Scientist: The starting design is a nanobody against a Bacillota protein containing a polymerase beta nucleotidyltransferase domain. Both chains are numbered sequentially, without an antibody numbering scheme.

Target: MYGINEQVYIKLQEYFEYTSGIEQVILYGSRAKGTHFYSSDIDICVTYTGKNKFDVINTLEDIVGVYSIDIVFADKLNQNLKQQIDKYGITIYKNITLS

Starting nanobody: EVQLQASGGGLVQAGGSLRLSCAASGRGISRRGIAWFRQAPGKEREFVTAIDMRTGITSYTDSVKGRFTISRDNAKNTVYLEMNSLKPEDTAVYYCATAYFAYGEVQLFDEDDYYWGQGTQVTVSS

This is the structural model for those sequences.
């Protein structure tokens, strides 16, 4: 999926699903545009309502292993990144609140 | 799982120099930046400087540029803050914290997003 190894992508999805406070993850950058190489960064924007962003960062870096990952948080986006994400971003995870 | 320990604070006369250290340990620290923040009496904690432990890229707030220098020792997972030409307005409790660099730029988060070290007092007398 998006040039990401299938087992890595599954682990990412499991982490998003089982981590309280991760509400949405949007893929952007070359992998979202389809212009990536194997060595391209994984670029994600995370909507996170939890307390420790560094725990999220550390865990994501552990999951992706050999991939380089760039993480931005939706509450701290600059305008240029916001525009790119609005134009080319692909929602790869969204927490659906169920009763 | 991340621990940071700041040291090296003290009392110094204006124009003087001081060197702070921050030793870090734990998950992902070699891939992380380390930042210094400070909090003067009656003010909010403010960013001072950071260095990316992976790349060596640095960032400085404007008020300390040319006076403060951050450096790293990757073998010890330690950063140093050399403070020169100190002014009374540099008086604060200095904290080290985790830092994150994306696209070569330090990302500033809210206080409860960081791992923090204990503060070390720096007092600059006139």
């Amino acid at each position: 999926m998006y040039g990401i190894n299938e087992q890595v992508y599954i682990k990412l999805q499991e982490y998003f699903e089982y981590t309280s406070g991760i509400e949405q993850v949007i893929l952007y950058g070359s992998r979202a545009k389809g212009t990536h190489f194997y060595s391209s960064d994984i670029d994600i924007c995370v909507t996170y309502t939890g307390k420790n962003k560094f725990d999220v960062i550390n865990t994501l870096e552990d999951i992706v292993g050999v991939y380089s990952i760039d993480i931005v948080f939706a509450d701290k986006l600059n305008q240029n990144l916001k525009q790119q994400i609005d134009k080319y971003g692909i929602t790869i995870y969204k927490n659906i609140t169920l009763s | 799982e991340v621990q940071l320990q700041a040291s090296g604070g003290g009392l110094v006369q204006a124009g003087g120099s001081l060197r702070l250290s921050c030793a870090a340990s734990g998950r992902g620290i070699s891939r992380r930046g380390i930042a210094w923040f400070r909090q003067a009496p009656g003010k909010e904690r403010e960013f001072v400087t950071a260095i990316d432990m992976r790349t060596g890229i640095t960032s400085y707030t404007d008020s300390v540029k040319g006076r403060f220098t951050i450096s790293r020792d990757n073998a010890k997972n330690t950063v140093y803050l050399e403070m020169n030409s100190l002014k009374p307005e540099d008086t604060a409790v200095y904290y080290c914290a985790t830092a994150y660099f994306a696209y070569g730029e330090v990302q500033l988060f809210d206080e409860d997003d960081y791992y923090w070290g204990q503060g070390t007092q720096v007092t600059v007398s006139s």

How does it sit?

Colleague: The structures and binding effects are all computed, not measured, and may be mistaken. The binder's CDR1 arginines, R27, R31 and R32, meet a target helix bearing D55, E61 and D62. Its CDR3 surrounds target F54 and reaches the strand containing D70 and I71.

Scientist: The first step is A102F/Y103R. Binder A102 grazes target I71, while Y103 hydrogen-bonds to Y28 and D43 and rests against D70 and L81. Does the pair make a better binder?

Colleague: Yes, the prediction is that it does, and this becomes the parent sequence. F102 lies against target D70, I71, V72 and L81, while R103 only brushes Y28 and L81. The ring plausibly fills space that alanine leaves empty, though the two substitutions aren't separated.

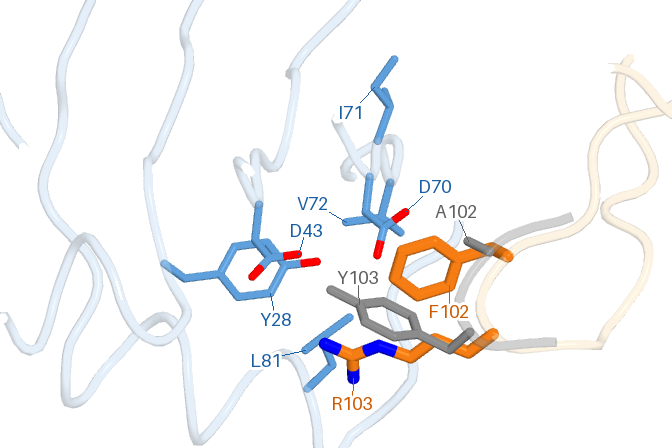
A102F/Y103R near target Y28, D43, D70, I71, V72 and L81, with old side chains gray, new ones orange and target residues blue. Dashes in these pictures mark polar contacts in a single prediction; the text counts only contacts that most of the models share.

Scientist: Binder Y100 touches target F54, I57 and I71 and hydrogen-bonds to the I71 backbone. Suppose someone swaps in Y100D. Is that an upgrade?

Colleague: No, a predicted downgrade. Of those contacts, aspartate keeps only F54, and binder F102 also loses I71. A short, charged side chain probably suits this hydrophobic patch poorly.

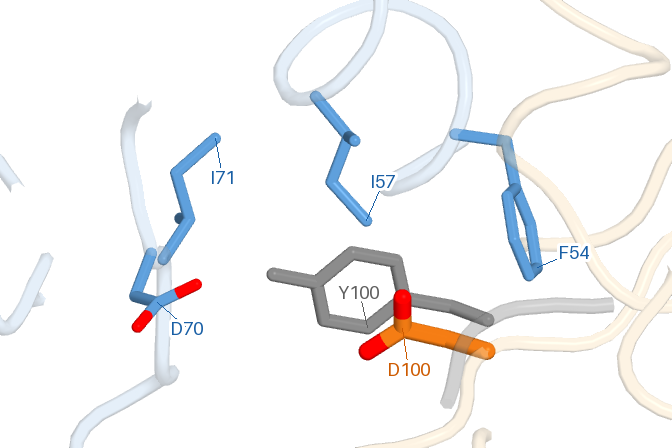
Y100D with target F54, I57, D70 and I71.

Scientist: Next is R32K/Y114F. Both binder residues touch target F54, and R32 also hydrogen-bonds to N58 and forms a salt bridge with E61. Does this bring stronger binding than the parent sequence?

Colleague: No, modelled binding weakens. Both replacements keep those contacts, and K32 adds I57. However, binder Y100 loses F54, and F109 loses F54 and I57. The cost may lie in disturbed packing nearby, with neither substitution singled out.

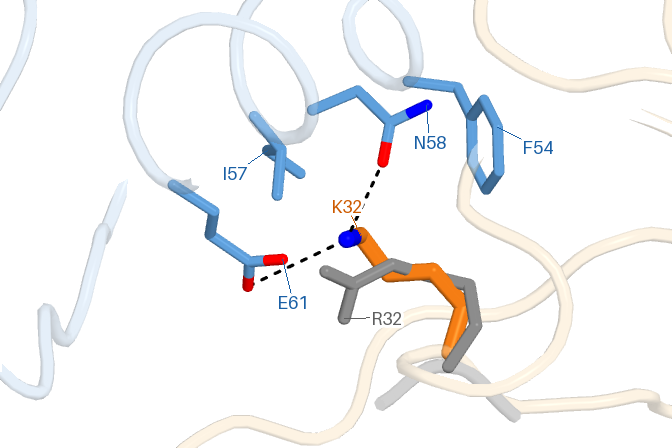
R32K with target F54, I57, N58 and E61.

Scientist: Would you expect F102G/Y114K to help engagement? Binder F102 covers target D70 through V72 and L81, and Y114 leans on F54.

Colleague: No, it should hinder engagement. G102 hardly reaches D70, and K114 just skims F54. Removing two aromatic rings likely leaves hydrophobic surface uncovered, though their shares are unknown.

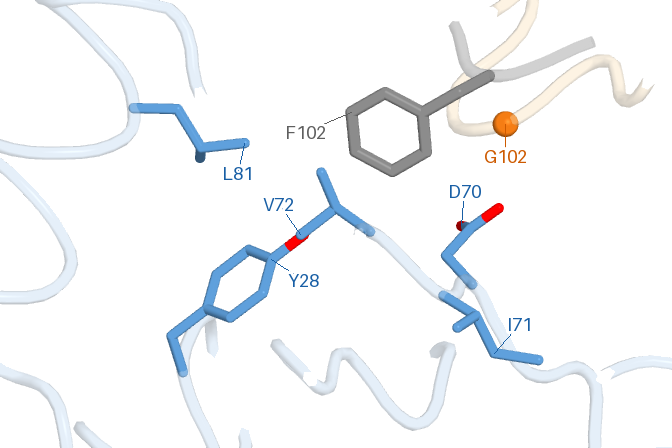
F102G with target Y28, D70, I71, V72 and L81.

Scientist: Binder S30 has no lasting target contact, while F109 sits against K53, F54, I57 and F73. Is it true that S30E/F109W leaves binding unaffected?

Colleague: No, predicted binding rises, making this the parent sequence. W109 keeps all four partners and adds target K76, with which binder D110 regains a salt bridge. E30 makes no stable contact. The broader ring is the likelier explanation, but it isn't tested alone.

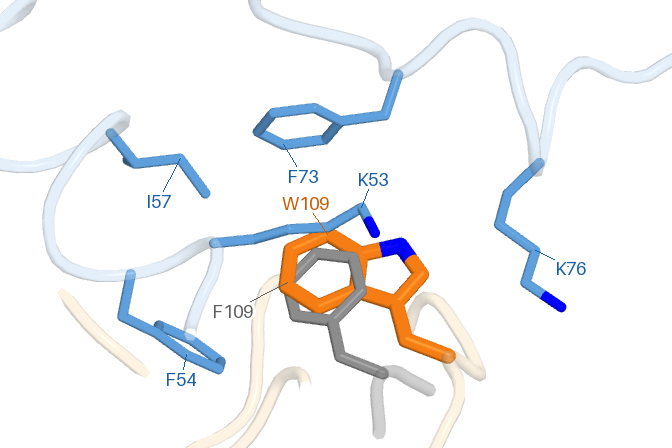
F109W with target K53, F54, I57, F73 and K76.

Scientist: Binder D113 meets target K53 through packing, a salt bridge and a backbone hydrogen bond, and lies near the similarly charged D75. Does D113E make a better binder?

Colleague: Yes, according to the prediction, so it joins the parent sequence. E113 loses the backbone bond and remains near D75, but forms salt bridges with both K53 and K76. The extra methylene probably lets one carboxylate reach both lysines.

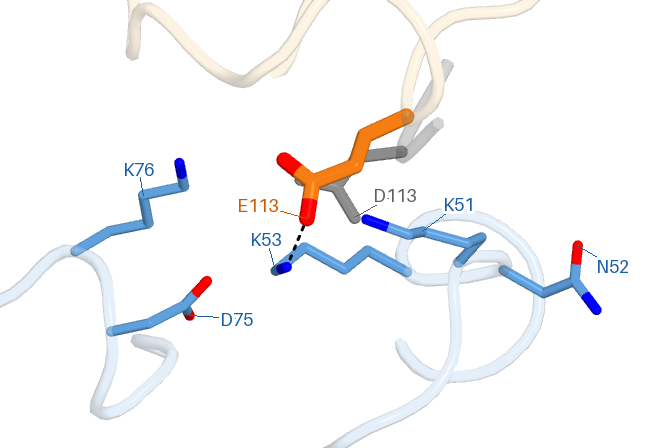
D113E with target K51, N52, K53, D75 and K76.

Scientist: In this parent sequence, binder R103 forms salt bridges with target D43 and D70. Would R103K be an upgrade?

Colleague: No, more of a wash in the predictions, so R103 stays. Lysine makes both salt bridges, suggesting that either long, positive side chain suits this acidic pair.

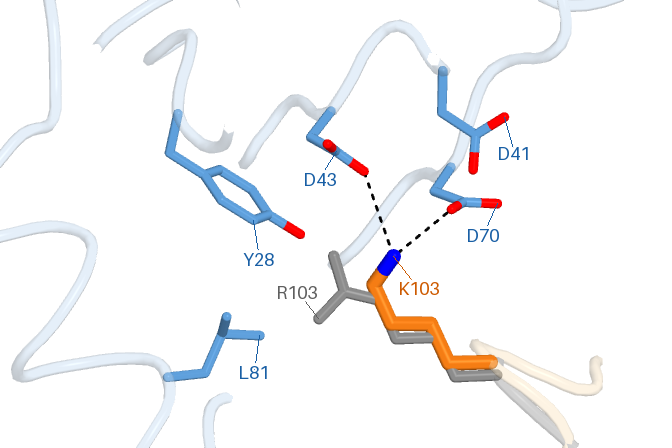
R103K with target Y28, D41, D43, D70 and L81.

Scientist: Binder Y100 still spans target F54, I57 and I71, with its hydrogen bond to the I71 backbone. Does Y100V bring stronger binding?

Colleague: No, computed binding weakens. Valine touches only I57, and binder W109 loses F73. Taken with the aspartate result, this suggests that hydrophobicity alone is insufficient and that tyrosine's reach, and perhaps its hydrogen bond, matter.

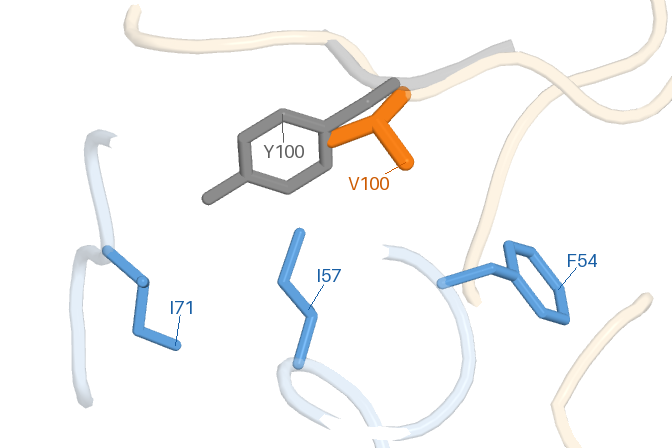
Y100V with target F54, I57 and I71.

Scientist: Binder G28 lightly touches target N58, while Y115 contacts F54 and hydrogen-bonds to D55. Would you expect G28P/Y115F to help?

Colleague: No, it should hinder engagement badly. P28 has no persistent contact, F115 only grazes F54, and binder R27 loses its hold on N58 and T59. Proline may restrict a loop shape that glycine allows, but this step alone can't assign the cause.

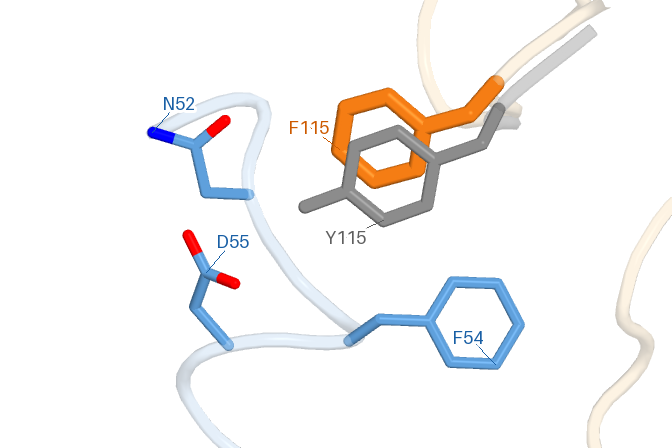
Y115F with target N52, F54 and D55.

Scientist: Take Y115F alone, starting from the same tyrosine against target F54 and D55. Is binding unaffected?

Colleague: Yes, essentially unaffected in the model, and the parent sequence keeps Y115. F115 retains F54 without the D55 hydrogen bond, so the hydroxyl seems dispensable. That points to G28P, alone or in combination, for the previous drop.

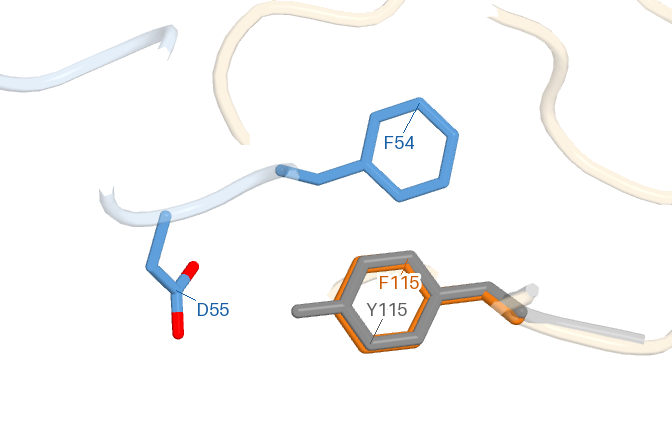
Y115F with target F54 and D55.

Scientist: Now R27G/T98W. Binder R27 lies along target N58, hydrogen-bonds to N58 and T59, and forms a salt bridge with D62. T98 touches F54. Does this make a better binder?

Colleague: No, a far worse one by prediction. G27 has no dependable contact, while W98 still touches F54. Losing the arginine's polar network is a plausible cause, though the bulky tryptophan could contribute.

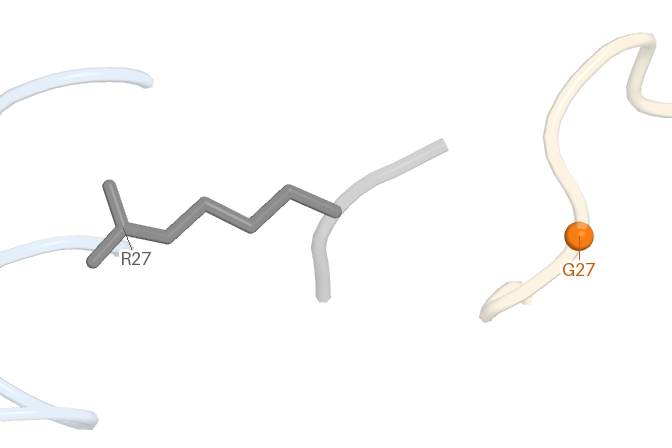
R27G, with the old binder overlaid on the new pose and no target residue near enough to draw.

Scientist: Suppose someone swaps in R27L/Y115K, where binder R27 holds target N58, T59 and D62, and Y115 holds F54 and D55. An upgrade?

Colleague: No, a predicted downgrade. Neither replacement keeps a stable target contact. Leucine can't form the salt bridge, and lysine lacks a ring to lay against F54, so either could be responsible.

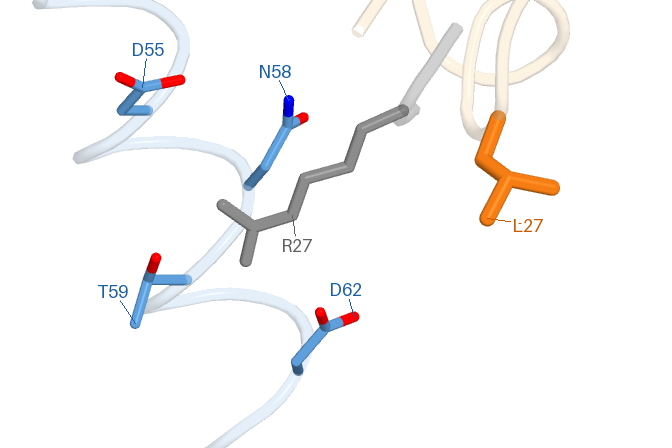
R27L with target D55, N58, T59 and D62.

Scientist: Binder L108 just brushes target K76. Does L108Y bring stronger binding?

Colleague: No, predicted binding about matches the parent sequence, which keeps L108. Tyrosine also only brushes K76, so the side chain seems too peripheral for a ring to help.

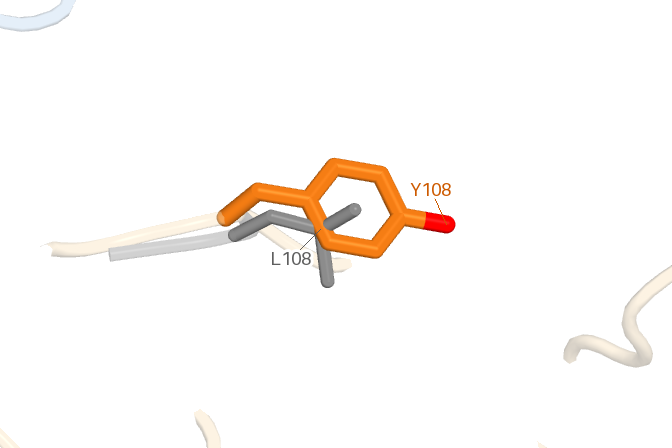
L108Y, with no target residue near enough to draw.

Scientist: Would you expect R27S/D110Y to help? Binder R27 has its contacts with target N58, T59 and D62, and D110 forms a salt bridge with K76.

Colleague: No, it should hinder engagement greatly. S27 makes no lasting contact, and Y110 only skims D75 and K76. Losing charge pairs in two loops probably explains it. Every step replacing R27 fares worse, although each includes a second substitution.

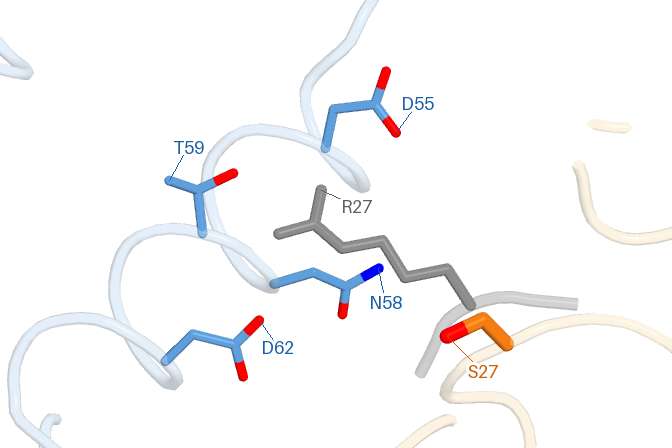
R27S with target D55, N58, T59 and D62.

Scientist: Binder F102 covers target D70, I71, V72 and L81, and W109 covers K53, F54, I57, F73 and K76. Is it true that F102Y/W109L leaves binding unaffected?

Colleague: No, modelled binding drops. Y102 keeps its position's contacts and adds a hydrogen bond to target Y28, but L109 retains only F54. The smaller side chain at 109 is the likelier cause, and tyrosine's own effect remains unknown.

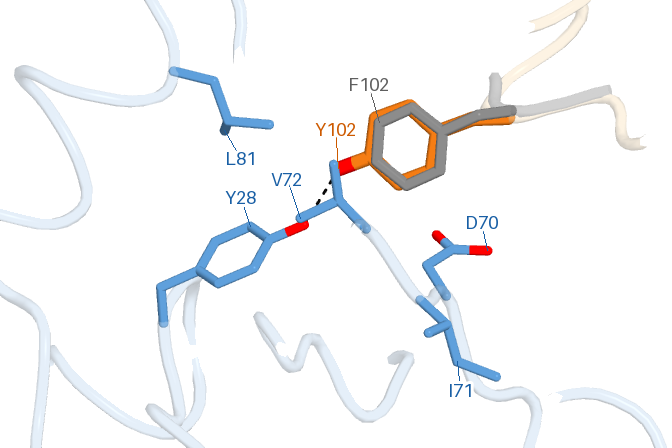
F102Y with target Y28, D70, I71, V72 and L81.

Scientist: Binder R32 touches target F54, hydrogen-bonds to N58 and pairs with E61. Does R32Y make a better binder?

Colleague: No, it is predicted to be worse. Tyrosine keeps only F54, and binder R31 also loses its salt bridge with E61. The neutral ring apparently can't replace arginine's polar contacts. Positive charge may not be the whole story, since the lysine variant also fares worse, albeit alongside Y114F.

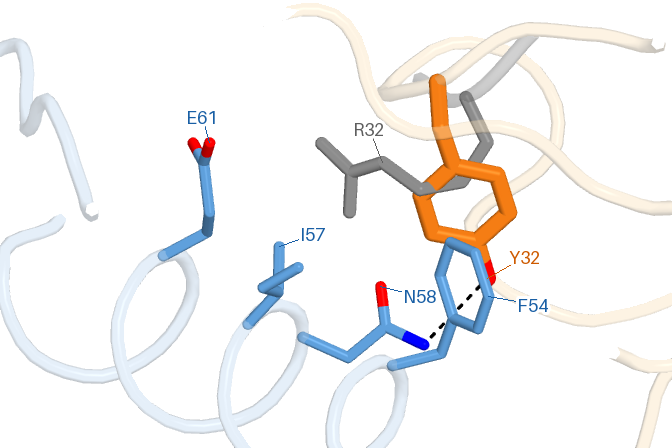
R32Y with target F54, I57, N58 and E61.

Scientist: Which design comes out best overall?

Colleague: The one carrying S30E/A102F/Y103R/F109W/D113E. Its predicted binding is far better than the starting design's, and its interface is modelled with confidence.

Final nanobody: EVQLQASGGGLVQAGGSLRLSCAASGRGIERRGIAWFRQAPGKEREFVTAIDMRTGITSYTDSVKGRFTISRDNAKNTVYLEMNSLKPEDTAVYYCATAYFFRGEVQLWDEDEYYWGQGTQVTVSS

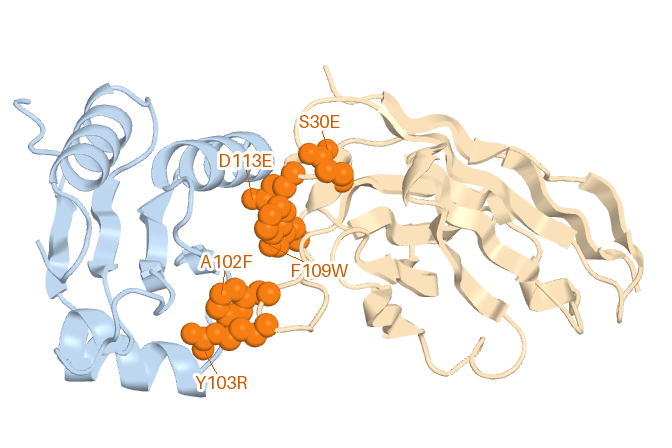
The final complex, with the target pale blue, the binder pale orange and side chains that differ from the start as orange spheres.

Scientist: So what does this target want from a binder?

Colleague: The predictions favor aromatic coverage of its hydrophobic surface, with complementary charges around it. That means binder Y100 across target F54, I57 and I71, F102 against V72 and L81, W109 over F54, I57 and F73, and either tyrosine or phenylalanine at 115 beside F54.

Around those rings, they favor binder arginines at 27, 31 and 32 facing target E61 and D62, though 31 is never varied, and arginine or lysine at 103 facing D43 and D70. Target K53 and K76 suit acidic partners, with binder D110 retained and glutamate preferred over aspartate at 113.

They argue against shrinking the aromatic side chains, removing those salt bridges or putting proline at binder position 28, although much of that evidence comes from paired substitutions. A ring at 108 brings no predicted gain.